Engineer: The target is Photosystem II protein PsbQ from Gloeobacterales: MRLPEALNREMFALMDRQLAVIDDATATEQALLDRYGENRQTLPNLTDLVAVREEGRENYRRLSNLLLTISGTLPEYATDAVRKLRQTAVFTGERIKTALFTVEEVKRNWRMP

The starting minibinder is: DDDRLFELLRELRLAFSRGGMNPDAIREFYEKAREKYGDLSPDQWREFFRVAKKYARANRALYDLLDELERDRLRER

Here is the predicted structure of the unmutated complex.
Amino acid sequence: MRLPEALNREMFALMDRQLAVIDDATATEQALLDRYGENRQTLPNLTDLVAVREEGRENYRRLSNLLLTISGTLPEYATDAVRKLRQTAVFTGERIKTALFTVEEVKRNWRMP
Amino acid sequence: DDDRLFELLRELRLAFSRGGMNPDAIREFYEKAREKYGDLSPDQWREFFRVAKKYARANRALYDLLDELERDRLRER
């Protein structure tokens, strides 16, 4: 089944934002390692950044899997998958906000741009 | 003591950074870690599982396995 155009565009925009957050967390982890190393002072923030990346990867996988499922499903059977897609999108959007706050807090703690 | 926990946590971070941490992979990691770091205290193992579960919090299958392994470890004789 094809999604309504507006919903489809919204889902790909959300997935793009999720990839951007994953990249931001990964780049921040690398910068922290390069500038300050891995030690008892940096470990808590390195841990937070890995957790952000892993959550982001999982949420992205859920959205992509739902889109694939819906695409391969007859319209009369797709109602539950579309409902789950909308719920997952709302949840993912809220988790992206929290992840961005976490990454920015790490950057602030270590005086990174 | 804490140096060994730090080394274990570094290995855990690197394992997750490589990707592909599914239930089989984390079980294998834990079995090797139990063998290599078997003398860590219960408090040190609690911290290991706290960090591992933090990485797995969005992955129900992985989180539940880690929770099970933690209960098994902390009920040692």

Analyst: All structures and binding outcomes here are computed predictions, not measurements.

Engineer: The first mutant combines D2K, L9Q and R10L. Binder Asp2 hydrogen-bonds to target Arg40 through backbone, while Leu9 and Arg10 rest against target Leu43 and Glu38. Upgrade or downgrade?

Analyst: A predicted downgrade, so the start remains the working design. Lys2 has no stable partner, Gln9 still meets Leu43, and Leu10 touches Glu38 and Leu43. Losing a positive charge beside Glu38 may hurt, but no replacement is isolated.

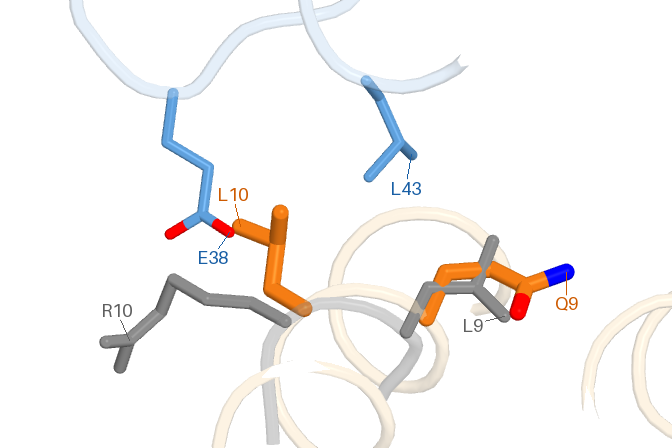
R10L and L9Q near target Glu38 and Leu43, with old side chains gray, new ones orange and target residues blue. Here and below, any dashes link polar atoms that lie close in one sampled model; the text follows the consensus of the predictions, so the two can differ.

Engineer: Binder Asp2 bonds to target Arg40, Phe16 touches target Glu54, and Asn59 touches target Glu58. Do D2N, F16M and N59Q weaken binding?

Analyst: No, predicted binding looks unaffected, and the working design stands. Asn2 loses the bond, Met16 grazes target Val50 and Glu54, and Gln59 keeps Glu58. The Asp2 bond may be dispensable.

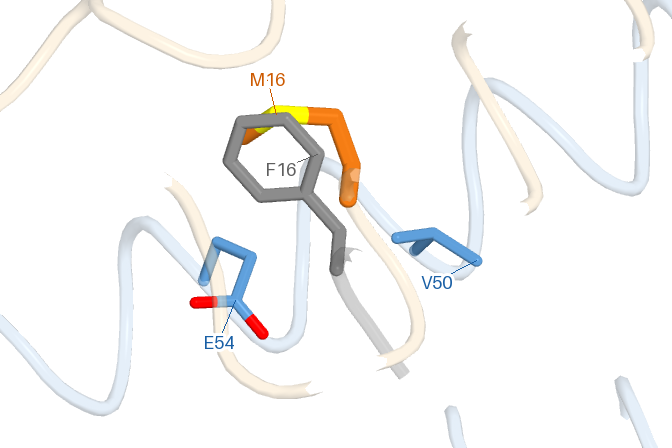
F16M beside target Val50 and Glu54.

Engineer: Binder Phe6 lies against target Glu38, Asn39 and Leu43. Does F6N improve binding, or is it a liability?

Analyst: It's a predicted liability. Asn6 reaches only Leu43, and binder Asp3 loses its salt bridge to target Arg40. A small polar side chain probably cannot cover this patch as a ring does.

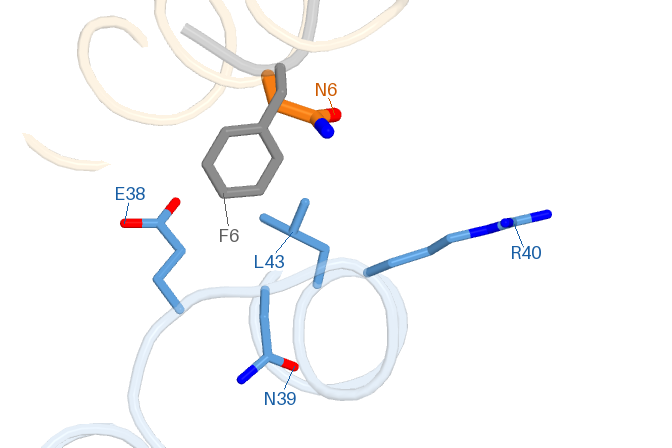
F6N among target Glu38, Asn39, Arg40 and Leu43.

Engineer: Do D3Q, F6Y and S17A make it bind better? They replace that ring, the Asp3 bridge to target Arg40, and binder Ser17, which hydrogen-bonds to target Arg53.

Analyst: Yes, predicted binding goes up, and this becomes the working design. Gln3 has no lasting contact, Tyr6 lies against target Arg40 and Leu43, and binder Ala17 and Phe16 gain backbone hydrogen bonds to target Arg57. The replacements arrive together, so none takes sole credit.

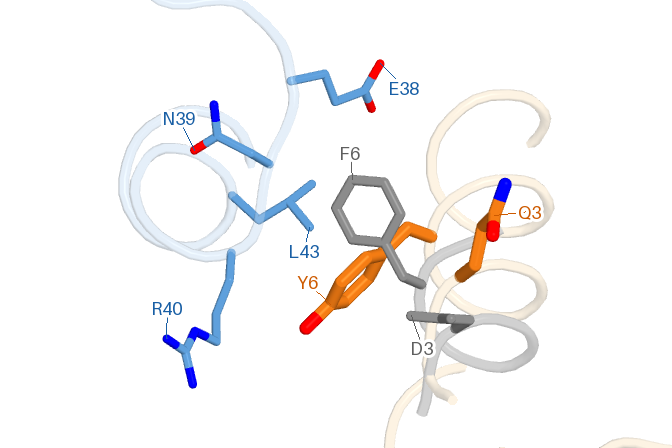
F6Y and D3Q near target Glu38, Asn39, Arg40 and Leu43.

Engineer: In the binder's third helix, Tyr55 covers target Thr47, Val50 and Ala51. Does Y55H favour binding or disfavour it?

Analyst: The prediction strongly disfavours it. His55 keeps Thr47 and Val50 but loses Ala51, and binder Phe16 loses its contacts. This largely nonpolar patch probably suits a polar imidazole poorly.

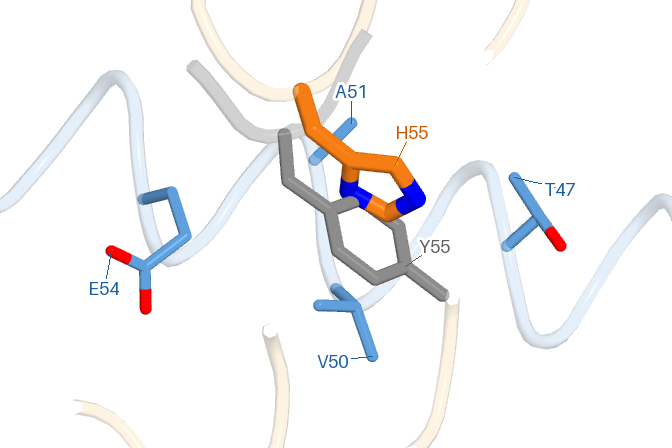
Y55H with target Thr47, Val50, Ala51 and Glu54.

Engineer: One turn away, binder Val51 touches target Thr47. Explain what V51L does.

Analyst: It sharply impairs predicted binding. Leu51 reaches target Leu43 too, but binder Arg10 loses a salt bridge to target Glu38, Ala17 its backbone bond, and Tyr55 its contact with target Ala51. The extra bulk may wedge the surfaces apart.

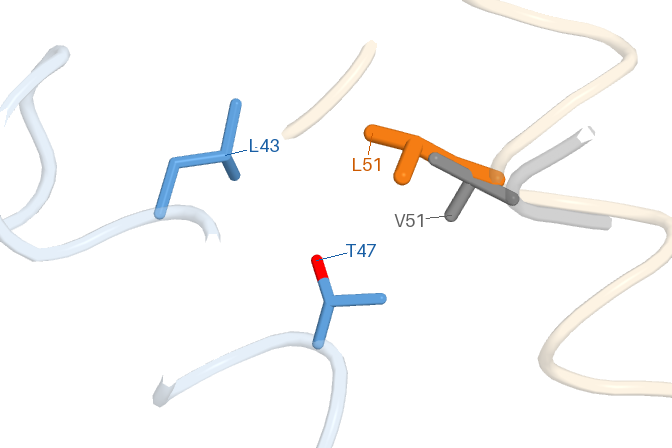
V51L against target Leu43 and Thr47.

Engineer: Binder Arg13 forms salt bridges with target Glu29 and Glu38, Phe16 contacts target Glu54 and Arg57, and Tyr55 covers the Val50 patch. Are R13N, F16E and Y55W an upgrade or a downgrade?

Analyst: A large predicted downgrade, with no reliable binding arrangement. Removing Arg13's charge, putting an acid near Glu54 and enlarging position 55 could each contribute.

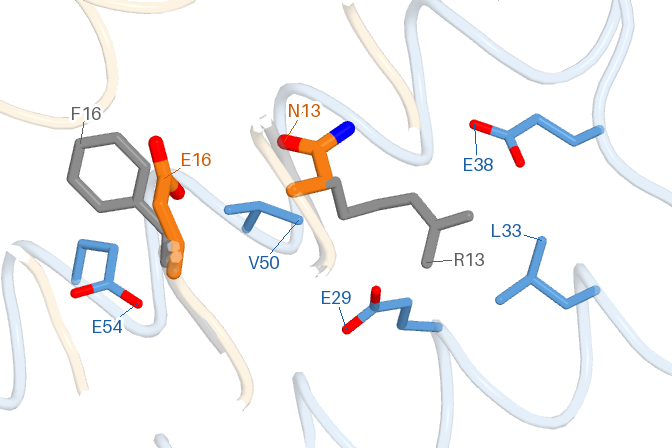
R13N and F16E, overlaid on the earlier design's pose, with target Glu29, Leu33, Glu38, Val50 and Glu54.

Engineer: Binder Tyr6 rests on target Arg40 and Leu43. Does Y6R weaken binding?

Analyst: Yes, it is predicted to. Arg6 keeps Leu43 but brings positive charge close to Arg40, probably causing repulsion. As with asparagine, the ring is also gone.

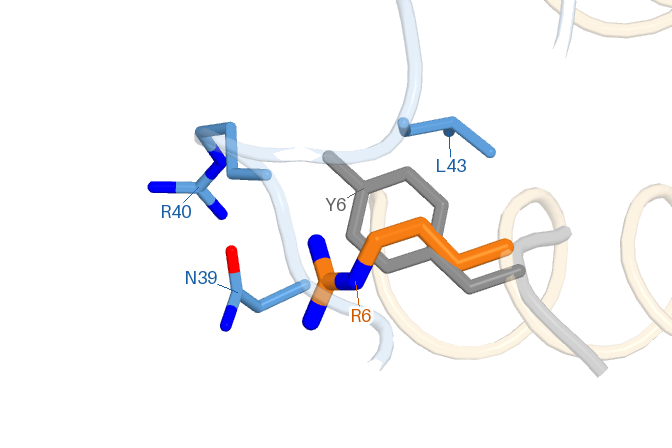
Y6R near target Asn39, Arg40 and Leu43.

Engineer: Binder Phe16 contacts target Glu54 and Arg57, Val51 touches target Thr47, and Lys54 forms a salt bridge with target Asp48. Are F16N, V51L and K54F an improvement or a liability?

Analyst: A severe predicted liability, leaving the binder's placement uncertain. V51L already fares badly alone, so this says little about the other replacements.

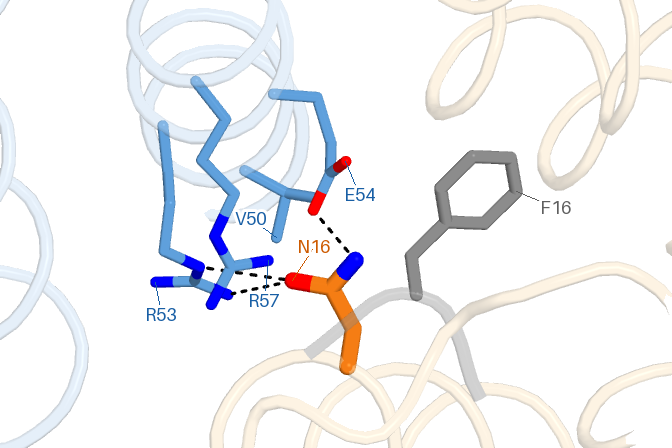
F16N with target Val50, Arg53, Glu54 and Arg57.

Engineer: Does Y55L, replacing the binder's ring over target Thr47, Val50 and Ala51, make it bind better?

Analyst: Yes, predicted binding rises, giving a new working design. Leu55 keeps that whole patch, while binder Gln3 gains a hydrogen bond to target Arg40. Phe16 loses its contacts as with histidine, so that loss hardly explains the earlier drop. A nonpolar side chain seems to matter here more than a ring.

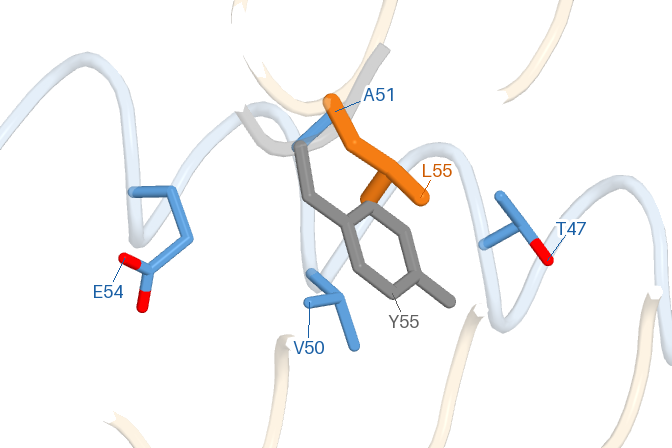
Y55L with target Thr47, Val50, Ala51 and Glu54.

Engineer: Binder Gln3 now hydrogen-bonds to target Arg40. Does Q3E favour binding or disfavour it?

Analyst: Neither, the prediction suggests, so Gln3 stays. Glu3 makes a salt bridge instead, whose benefit may be offset by the cost of shedding water.

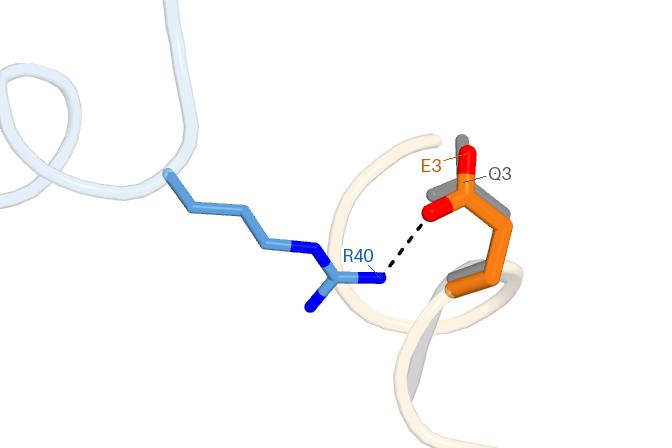
Q3E beside target Arg40.

Engineer: Binder Lys54 pairs with target Asp48 and touches target Ala51. Explain what K54L does.

Analyst: It greatly impairs predicted binding, and no dependable complex emerges. Leucine cannot balance the aspartate's charge, so that salt bridge is probably an anchor. The mutant containing K54F fits this reading.

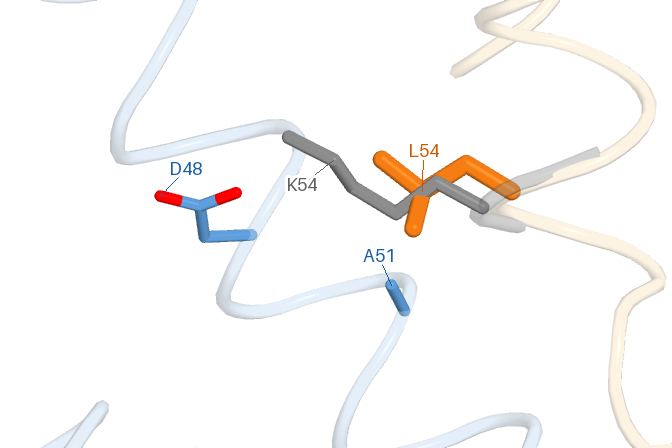
K54L near target Asp48 and Ala51.

Engineer: In the binder's loops, Gly19 grazes target Arg57, Ala58 touches target Glu55 and Glu58 with a backbone bond to target Arg62, and Asn59 hydrogen-bonds to Glu58. G19Y, A58K and N59K: upgrade or downgrade?

Analyst: A steep predicted downgrade, with no trustworthy pose. Lysines might seem suited to those glutamates, but larger side chains could crowd the interface or distort the loops. The cause remains unresolved.

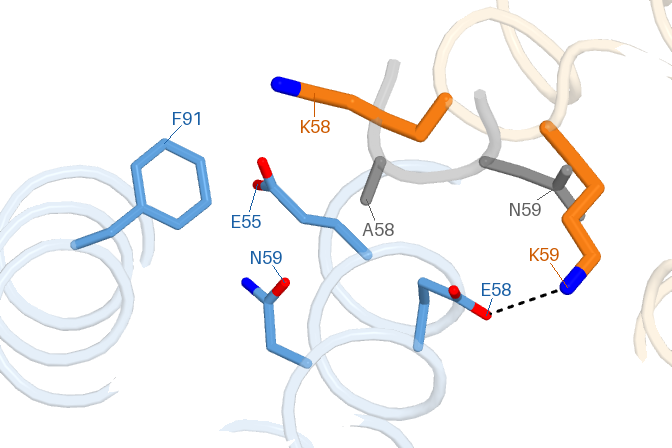
A58K and N59K near target Glu55, Glu58, Asn59 and Phe91.

Engineer: Binder Leu14 only brushes target Glu38. Does L14R weaken binding?

Analyst: No, it strengthens predicted binding and joins the working design. Arg14 forms a salt bridge with Glu38 as binder Arg10 gives up its own, and Tyr6 gains a hydrogen bond to that glutamate's backbone. A positive charge probably suits this acidic neighbour better than leucine.

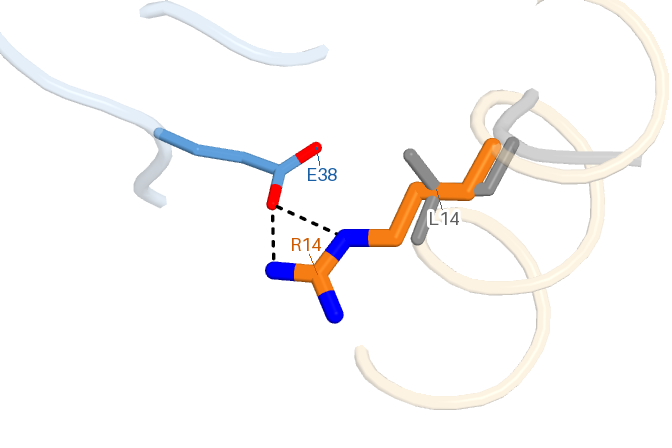
L14R beside target Glu38.

Engineer: Binder Leu9 makes only glancing contact with target Leu43. Is L9G an improvement or a liability?

Analyst: A predicted liability. Gly9 is just as marginal a contact, so the interface offers no explanation. Glycine may destabilize the binder's first helix.

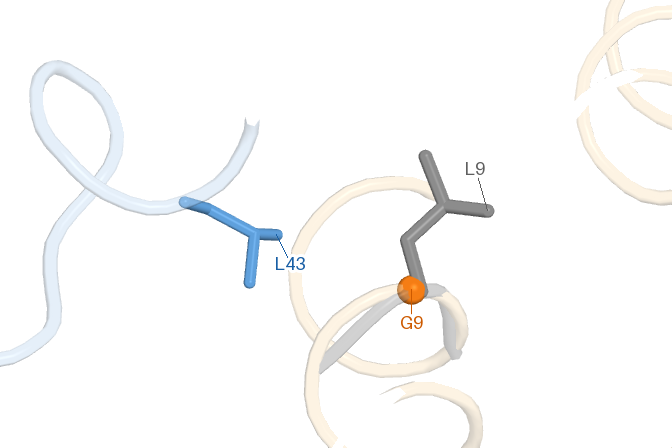
L9G near target Leu43.

Engineer: Binder Leu9 skims target Leu43, and Arg60 has no stable partner. Binder Arg57 touches target Ala51 and bridges to target Glu55, though close to target Arg95. Do L9F, R57L and R60F make it bind better?

Analyst: No, it is predicted to bind far worse. Phe9, Leu57 and Phe60 merely graze target Leu43, Arg95 and Arg62, respectively. Losing the Glu55 bridge plausibly outweighs any relief from repulsion, though it is not tested alone.

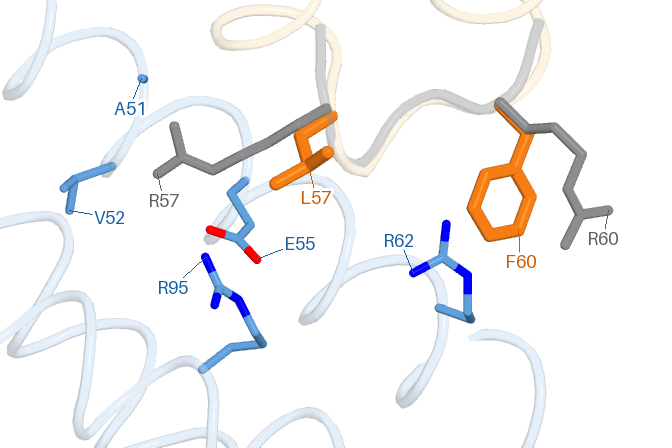
R57L and R60F with target Ala51, Val52, Glu55, Arg62 and Arg95.

Engineer: Which design comes out best?

Analyst: The one carrying D3Q, F6Y, L14R, S17A and Y55L, which has a confidently modelled interface and far better predicted binding than the start: DDQRLYELLRELRRAFARGGMNPDAIREFYEKAREKYGDLSPDQWREFFRVAKKLARANRALYDLLDELERDRLRER

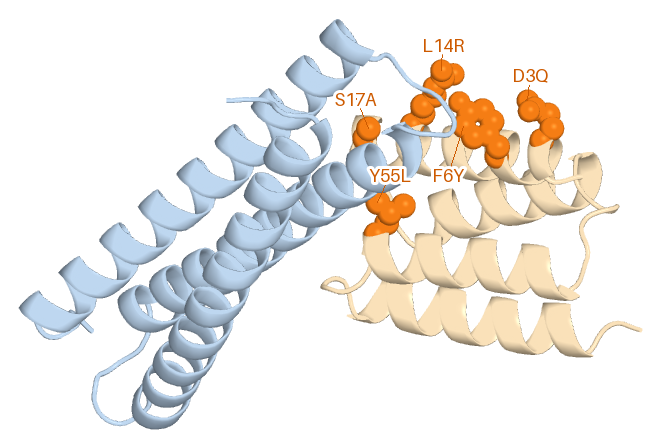
The final complex, with the target pale blue, the binder pale orange and side chains changed from the start as orange spheres.

Engineer: What does this target want from a binder?

Analyst: The predictions favour positive charges facing its acids, around a closely fitted nonpolar patch. Binder Lys54 pairs with target Asp48 and Arg14 with target Glu38, both supported by single replacements. Binder Arg13 bridges target Glu29 and Glu38, and binder Arg57 bridges target Glu55, though their evidence comes from combined changes.

They also favour an aromatic ring at binder position 6 over target Leu43, and leucine at 55 over target Thr47, Val50 and Ala51. Valine suits position 51, and the best design has alanines at 17 and 58. Position 3 accepts glutamine or glutamate opposite target Arg40.

They argue against asparagine or arginine at binder position 6, glycine at 9, extra bulk at 51, histidine at 55, and trading the charge at 54 for a hydrophobic side chain.